# Side-chain chemistry at an antibody interface with an RNA polymerase alpha C-terminal domain

A surface that mixes amides, charges of both signs and a few exposed hydrophobic groups poses a difficult problem for a binder, because polar groups stripped of water need new partners. Such a site, spread over helices and loops of an RNA polymerase alpha subunit C-terminal domain-containing protein from Leptolyngbyales, was the target for a ranked series of antibody Fv variants. All structures and binding effects described here were predicted by a model, and none was measured at the bench.

Target sequence: MNNPVHPLLQTTAIEALELSMQAHGFLKRSQIHTIADLLNYTQEDLRILDPSSAHEVITALHERLGIALPQAAGDLDDQMA

Starting Fv: VH: QVQLQESGPGLVKPSETLSLTCTVSGFSVSGYDWHWVRQAPGKGLEWLGVIFISGFTKYNTPFTSRLTISVDTSKNQFSLKLSSVTAADTAVYYCARDRAGGLDHWGQGTLVTVSS VL: EIVLTQSPDFQSVTPKEKVTITCRASQSVGKILHWYQQKPDQSPKLLIKHASALESGIPSRFSGSGSGTDFTLTINSLEAEDAATYYCQQNINGPSTFGQGTKLEIK

In silico complex, binder last:
Amino acid sequence: MNNPVHPLLQTTAIEALELSMQAHGFLKRSQIHTIADLLNYTQEDLRILDPSSAHEVITALHERLGIALPQAAGDLDDQMA
Amino acid sequence: QVQLQESGPGLVKPSETLSLTCTVSGFSVSGYDWHWVRQAPGKGLEWLGVIFISGFTKYNTPFTSRLTISVDTSKNQFSLKLSSVTAADTAVYYCARDRAGGLDHWGQGTLVTVSS
Amino acid sequence: EIVLTQSPDFQSVTPKEKVTITCRASQSVGKILHWYQQKPDQSPKLLIKHASALESGIPSRFSGSGSGTDFTLTINSLEAEDAATYYCQQNINGPSTFGQGTKLEIK
């Protein structure tokens, strides 16, 4: 998601991923409440933050919504200021 | 290239409202969470608040009655209003982008002095 | 409110030494702890997010570790340009807070 966030993603709650209580709690503690919030994370970010929940979140996002998070931020616009 | 630029009056009278705007270029303001942070002269960083992608806001406890953060997507800006200011509100004010919990881009900061 | 207490407040250091700065949280923040560098008259710059993830463009001599309440920023082989004030920040579910800062000066 590199442009203005689509209104649907801004209002789609993370409950749409139907996560376990542990993974859901992880996202809430991280201030991730909507799918739009989650799209600003990389797979590496999630693995660092909660290794036990990261795979479940990544898989649910892909399988339920067809969205693949980037593996890491190091290959993106953040290389240079 | 992402750039954040604070703008607004550098001098505000006591009891009035401090109003600042952060102009965002390089990314859509609607794609991220946005923070305001301030720093009194010679002091540390003080977090003021955030506006989330959803439009929900959270404010630091001492500011909940005085602080408003809002977004204007048509101008690609977000703003701060702090009412009933005193000399204790004299500080450099920074806007910052939140990506994945970290504040990865900051404006240059603008000094606001509260003085008669 | 989660209070972050940094140590030391101030340290005068010799180039090429290893420097360790700590940040202790009054309650657990998991790994939602970030480190910033601020040089005189400049904006803060994100160094490390999520306790240990080095930001792009930050030299590899910087590293972070910790989880829960105890966190460490390490500078291996200090350089003159590292003279700055360093802040930790927690951004967990609640008001975000910063530590009070640690000022590093070069001898």

Antibody residues carry the prefix H: or L: for the heavy or light chain, and target residues have no prefix. Numbering is sequential along each chain and follows no antibody scheme. Each design was compared with the baseline, the best variant up to that point.

## 1. L:N93D

The mutation L:N93D, in CDR-L3, raised computed binding and entered the baseline. Like the asparagine, the aspartate lay against R29 and shared a main-chain hydrogen bond with it. Nearby, L:N91 gained two hydrogen bonds to Q31. A carboxylate probably suited the neighbouring arginine better than a neutral amide, although no salt bridge appeared.

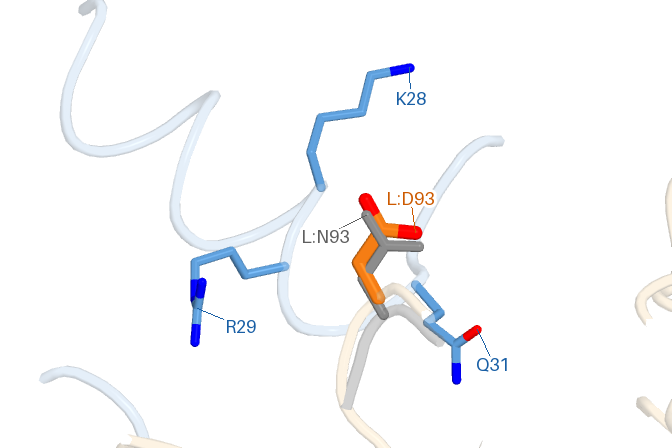
L:N93D, with the old side chain in gray, the new one in orange and target residues K28, R29 and Q31 in blue. In every panel, a dashed line is a polar contact in that particular model; only those that persist from model to model count as bonds in the text.

## 2. L:S52V

With L:S52V, in CDR-L2, computed binding went up, and the valine was carried forward. Serine had only grazed I48, whereas valine rested against it. Pairing two branched hydrocarbon side chains plausibly buried enough nonpolar surface to outweigh the loss of a contact between L:K31 and L49.

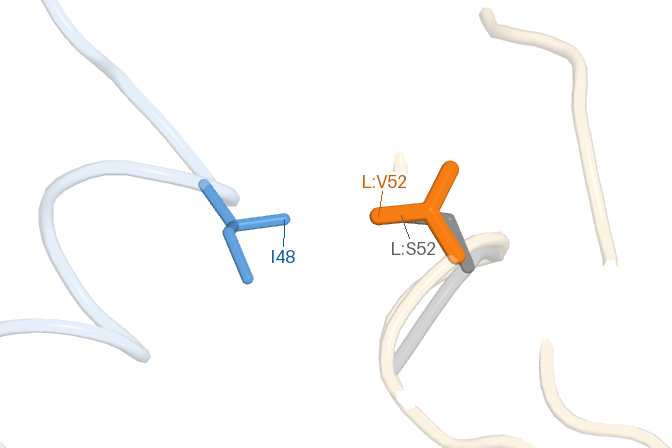
L:S52V beside target residue I48.

## 3. H:R99Y

The CDR-H3 mutation H:R99Y sent computed binding sharply down and was discarded. Arginine had lain against L76, but the tyrosine variant could not be placed reliably on the target, leaving its contacts unknown. A rigid, neutral ring may have been unable to replace the reach or the charge of arginine.

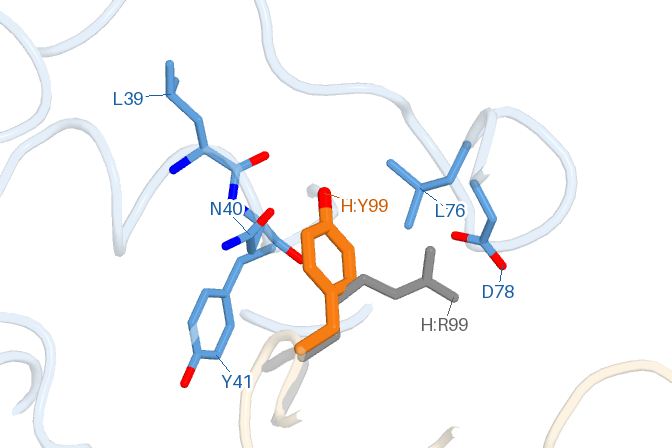
H:R99Y laid onto the baseline pose, with L39, N40, Y41, L76 and D78.

## 4. H:S30A

H:S30A, in CDR-H1, left computed binding essentially unchanged, so serine stayed. The hydrogen bond to Q10 came from the backbone and survived removal of the hydroxyl. H:I53 lost its contact with D37 at no evident cost.

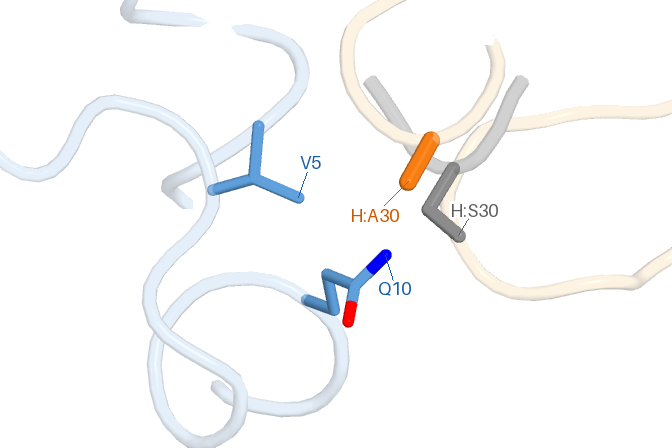
H:S30A near V5 and Q10.

## 5. H:F52I

After the mutation H:F52I in CDR-H2, computed binding fell steeply, and phenylalanine was retained. Its ring had rested on Q31, while isoleucine found no stable contact with the target. The backbone of L:I92 gained a hydrogen bond to Q31, and H:I53 again parted from D37. Since that separation had been harmless in design 4, the likelier cause was the loss of a broad, flat face against the glutamine.

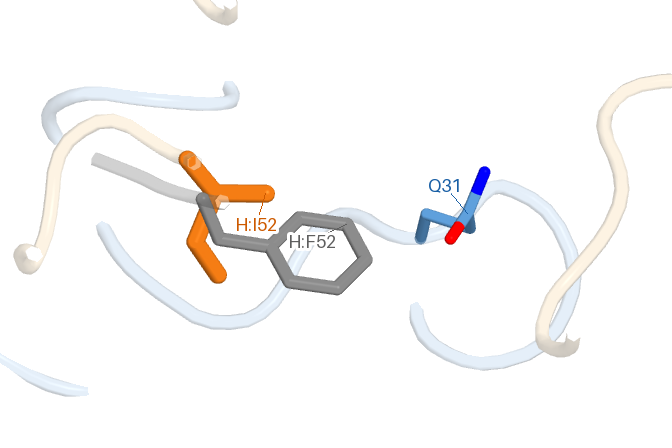
H:F52I beside Q31.

## 6. H:Y32D

Introducing H:Y32D into CDR-H1 lowered computed binding greatly, and the baseline stood. Tyrosine had packed against N40, and the variant gave no trustworthy pose for comparison. Aspartate both removed an aromatic surface and added negative charge next to H:D33, which already lay close to D37. Either change could have contributed.

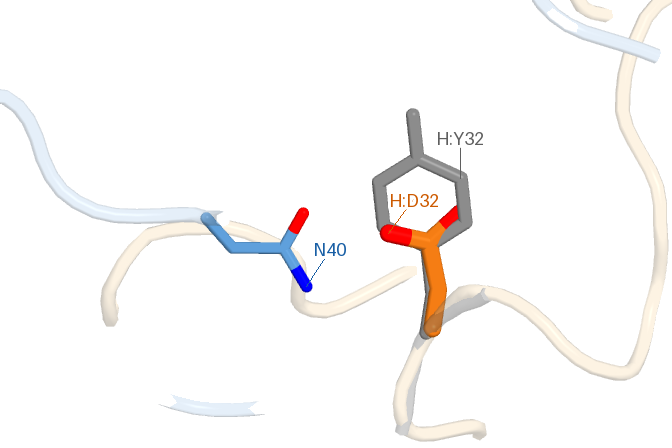
H:Y32D superimposed on the baseline pose, with N40.

## 7. L:I92V

Shortening a CDR-L3 side chain through L:I92V made no appreciable difference to computed binding and was not adopted. Both residues merely brushed R29 and Q31, so the extra carbon of isoleucine appeared to contribute little.

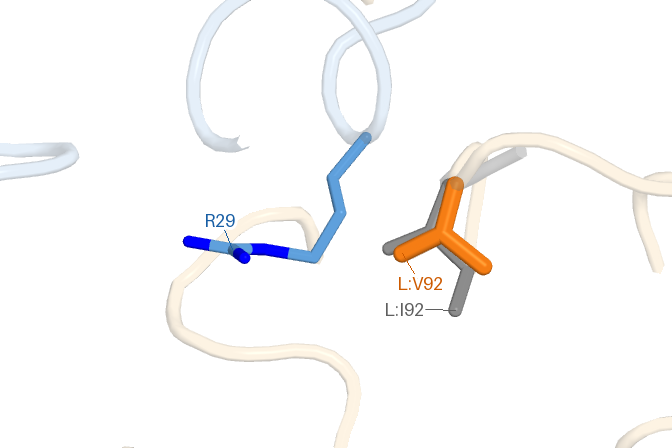
L:I92V near R29.

## 8. H:G26V

With H:G26V, in CDR-H1, computed binding held level, and glycine was kept. Glycine had scarcely reached M80, whereas valine packed against it and formed a main-chain hydrogen bond with A81. H:S28 and H:G31 also gained hydrogen bonds to Q79, while H:I53 lost D37. The new contacts all involved the target's C-terminal end, where the cost of ordering a possibly mobile segment may have cancelled their benefit.

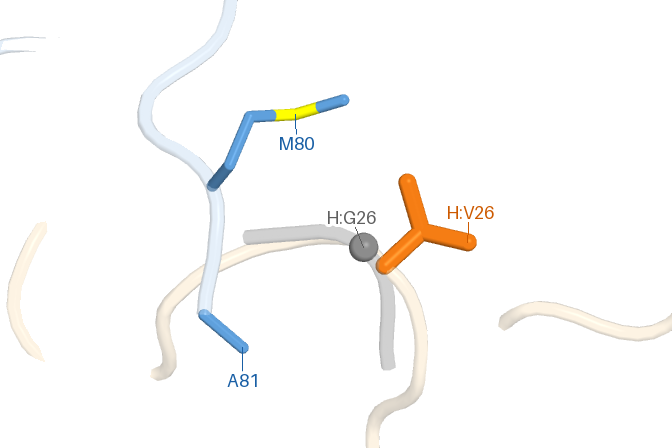
H:G26V with M80 and A81.

## 9. H:F52E

H:F52E, in CDR-H2, brought computed binding down and was set aside. Glutamate made only glancing contact with Q31 and H33, in place of the ring's packing on Q31, and H:I53 lost D37 once more. The penalty was smaller than with isoleucine, perhaps because a flexible polar side chain was more compatible with these neighbours. Neither replacement reproduced the aromatic contact.

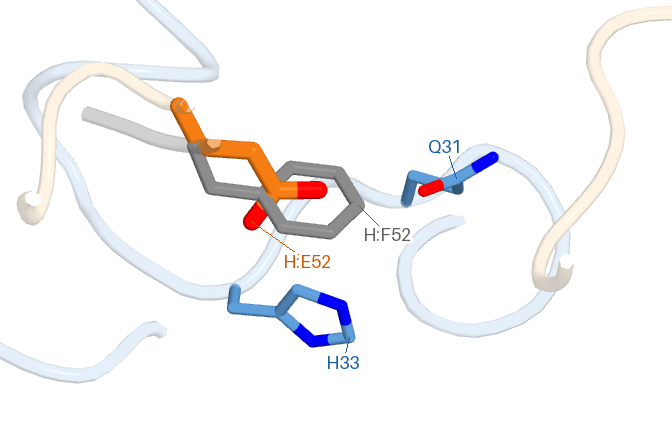
H:F52E with target residues Q31 and H33.

## 10. H:G31R

The CDR-H1 mutation H:G31R had little effect on computed binding and was not carried forward. The backbone hydrogen bond to N40 persisted, and arginine added packing against P4 and V5. There was evidently room for a large side chain, but contact near the target's N-terminus brought no clear return.

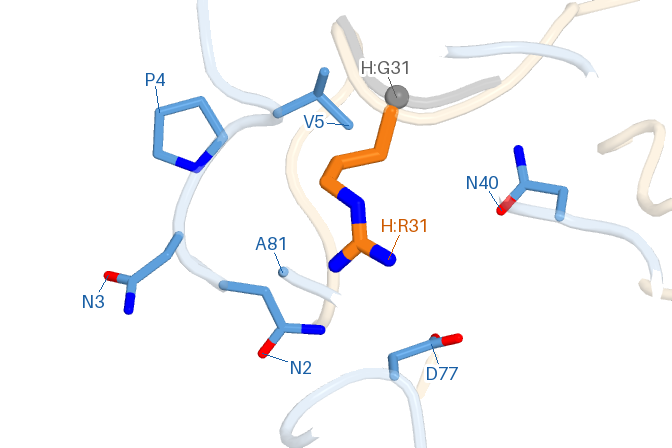
H:G31R among N2, N3, P4, V5, N40, D77 and A81.

## 11. H:G101S

When H:G101S was introduced into CDR-H3, computed binding dropped far below the baseline, which kept its glycine. That residue had only just touched Y41, and the serine variant had no dependable pose, so contacts did not explain the loss. The loop may have needed a backbone conformation favored by glycine, or lacked space for a side chain.

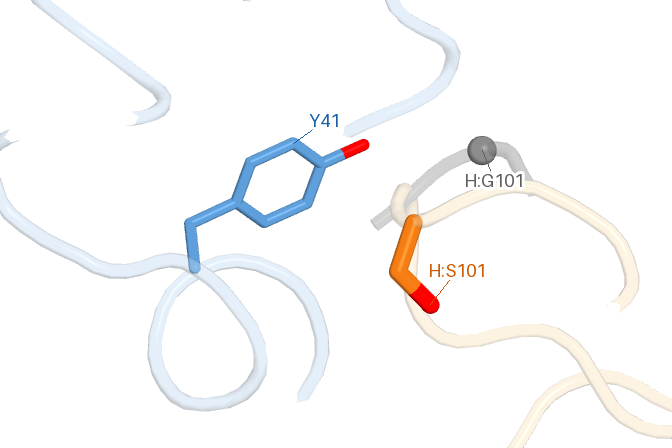
H:G101S laid onto the baseline pose, with Y41.

## 12. H:D33K

The charge reversal H:D33K, in CDR-H1, increased computed binding and joined L:N93D and L:S52V in the baseline. Aspartate had held a negative charge close to that of D37. Lysine instead lay along D37 and donated a hydrogen bond to the backbone of Q31, while H:I53 gave up its own contact with D37. The gain probably combined relief of repulsion with the new interactions, although this one substitution could not separate them.

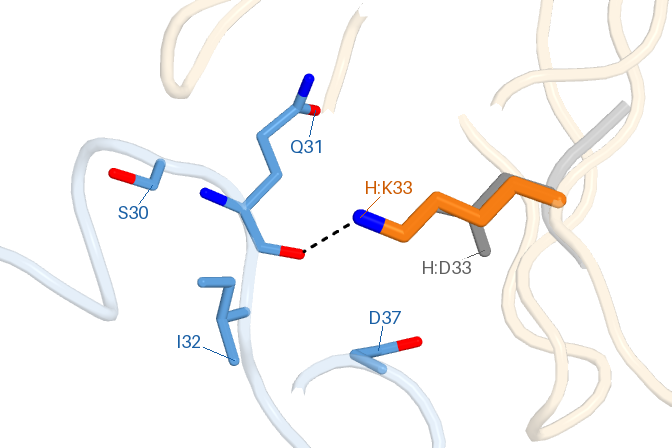
H:D33K with S30, Q31, I32 and D37.

## 13. L:H50R

L:H50R, in CDR-L2, drove computed binding a long way down and was rejected. Arginine preserved the histidine's packing against D45 and L49 and added a salt bridge to D45. However, the pose shifted, L:K49 lost its salt bridge to the same aspartate, and H:K58 lost its hydrogen bond to Q31. The longer cation seemed to displace an existing partner of D45, disturbing contacts on both antibody chains.

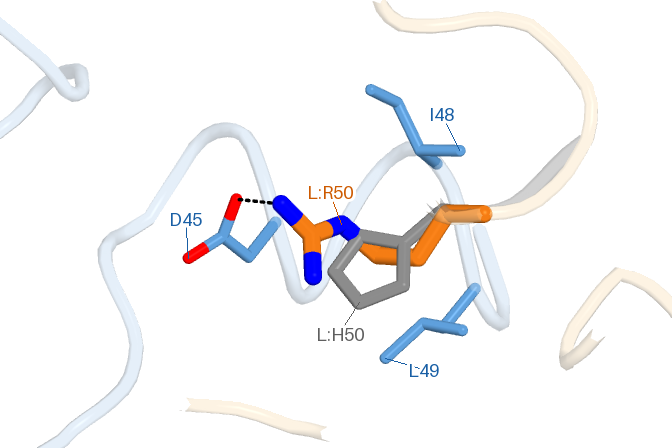
L:H50R with target residues D45, I48 and L49.

## 14. L:G94Y

With L:G94Y in CDR-L3, computed binding went down, so glycine remained. Tyrosine packed against Q31, which glycine had barely reached, but H:F52 and H:K58 both lost their contacts with that glutamine, and H:K33 came away from D37. New packing of H:F27 on N2 and H:R99 on L76 did not compensate. The added ring probably crowded a residue already well served by the heavy chain.

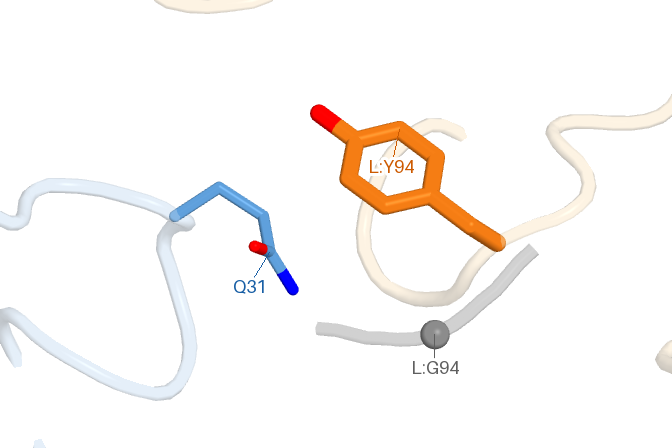
L:G94Y beside Q31.

## 15. H:S30N

H:S30N, in CDR-H1, gave about the same computed binding as the baseline and was not retained. Serine now only skimmed Q10, and asparagine made similarly light contact with V5 and Q10. Together with the alanine variant, this suggested that the side chain here mattered little.

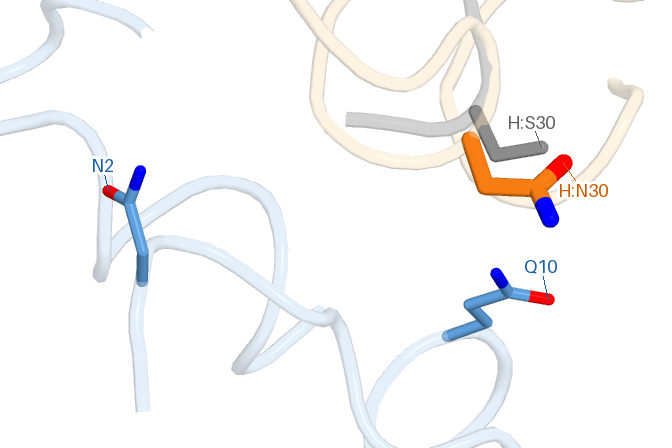
H:S30N near N2 and Q10.

## 16. H:G31F

Placing a ring in CDR-H1 through H:G31F hardly moved computed binding, and the baseline was unaltered. Phenylalanine leaned on V5 while the backbone kept its hydrogen bond to N40. Glycine, arginine and phenylalanine all supported that bond, which may explain their similar performance.

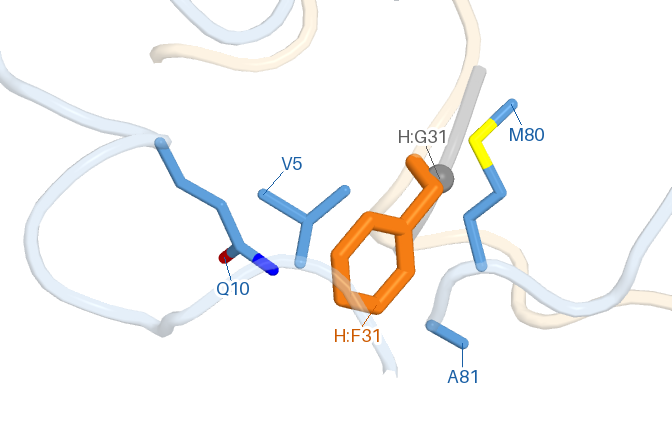
H:G31F with V5, Q10, M80 and A81.

## 17. L:S28D

After L:S28D, in CDR-L1, computed binding remained steady, and serine was kept. Serine had made no persistent target contact, whereas aspartate formed a hydrogen bond to R29 through its backbone. Such a bond at the rim of the interface may have offered little advantage over bonding to water.

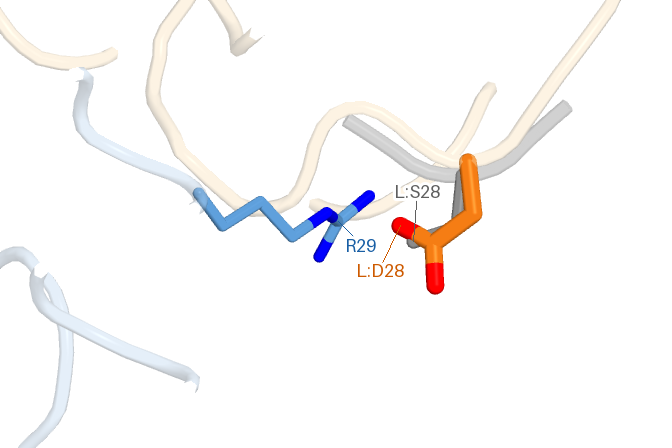
L:S28D near R29.

## What the target favored

The best design carried L:N93D, L:S52V and H:D33K. Its computed binding was far above that of the starting Fv, and its interface was predicted with confidence.

Final Fv: VH: QVQLQESGPGLVKPSETLSLTCTVSGFSVSGYKWHWVRQAPGKGLEWLGVIFISGFTKYNTPFTSRLTISVDTSKNQFSLKLSSVTAADTAVYYCARDRAGGLDHWGQGTLVTVSS VL: EIVLTQSPDFQSVTPKEKVTITCRASQSVGKILHWYQQKPDQSPKLLIKHAVALESGIPSRFSGSGSGTDFTLTINSLEAEDAATYYCQQNIDGPSTFGQGTKLEIK

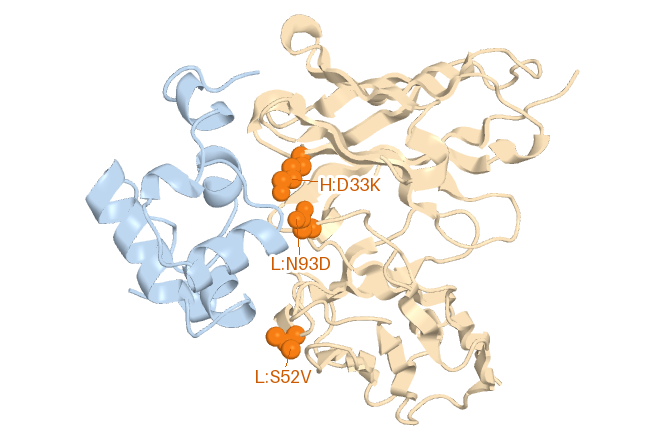
The whole final complex, with the target in pale blue, the binder in pale orange and the side chains that differ from the start as orange spheres.

The predictions favored a binder that surrounded Q31 without crowding it. H:F52 supplied an aromatic face against Q31 and H33, H:K58 and L:N91 supplied hydrogen bonds, and H:K33 bonded to the glutamine's backbone. Charge was best matched locally, with lysine at H:33 beside D37 and aspartate at L:93 beside R29. In the final model, D45 formed salt bridges with both the framework residue L:K49 and H:R99, which also bonded to the backbone of N40.

Around these polar contacts, the predictions favored a small hydrophobic side chain at L:52 against I48, tyrosine at H:32 against N40, and histidine at L:50 against D45 and L49. Further packing came from H:I53 on Q10 and A36, H:A100 on Y41, L:K31 on I48 and L:I32 on S30, although these positions were never varied. Positions H:26, H:30, H:31, L:28 and L:92 tolerated the mutations tried, but extra contacts with the target's termini did not raise computed binding.

The changes to avoid, according to the predictions, were removing the rings of H:Y32 or H:F52, exchanging H:R99 for tyrosine, and enlarging H:G101 or L:G94. Arginine at L:50 was likewise disfavored. Like tyrosine at L:94, it gained a contact with a target residue at the expense of the partners that residue already had.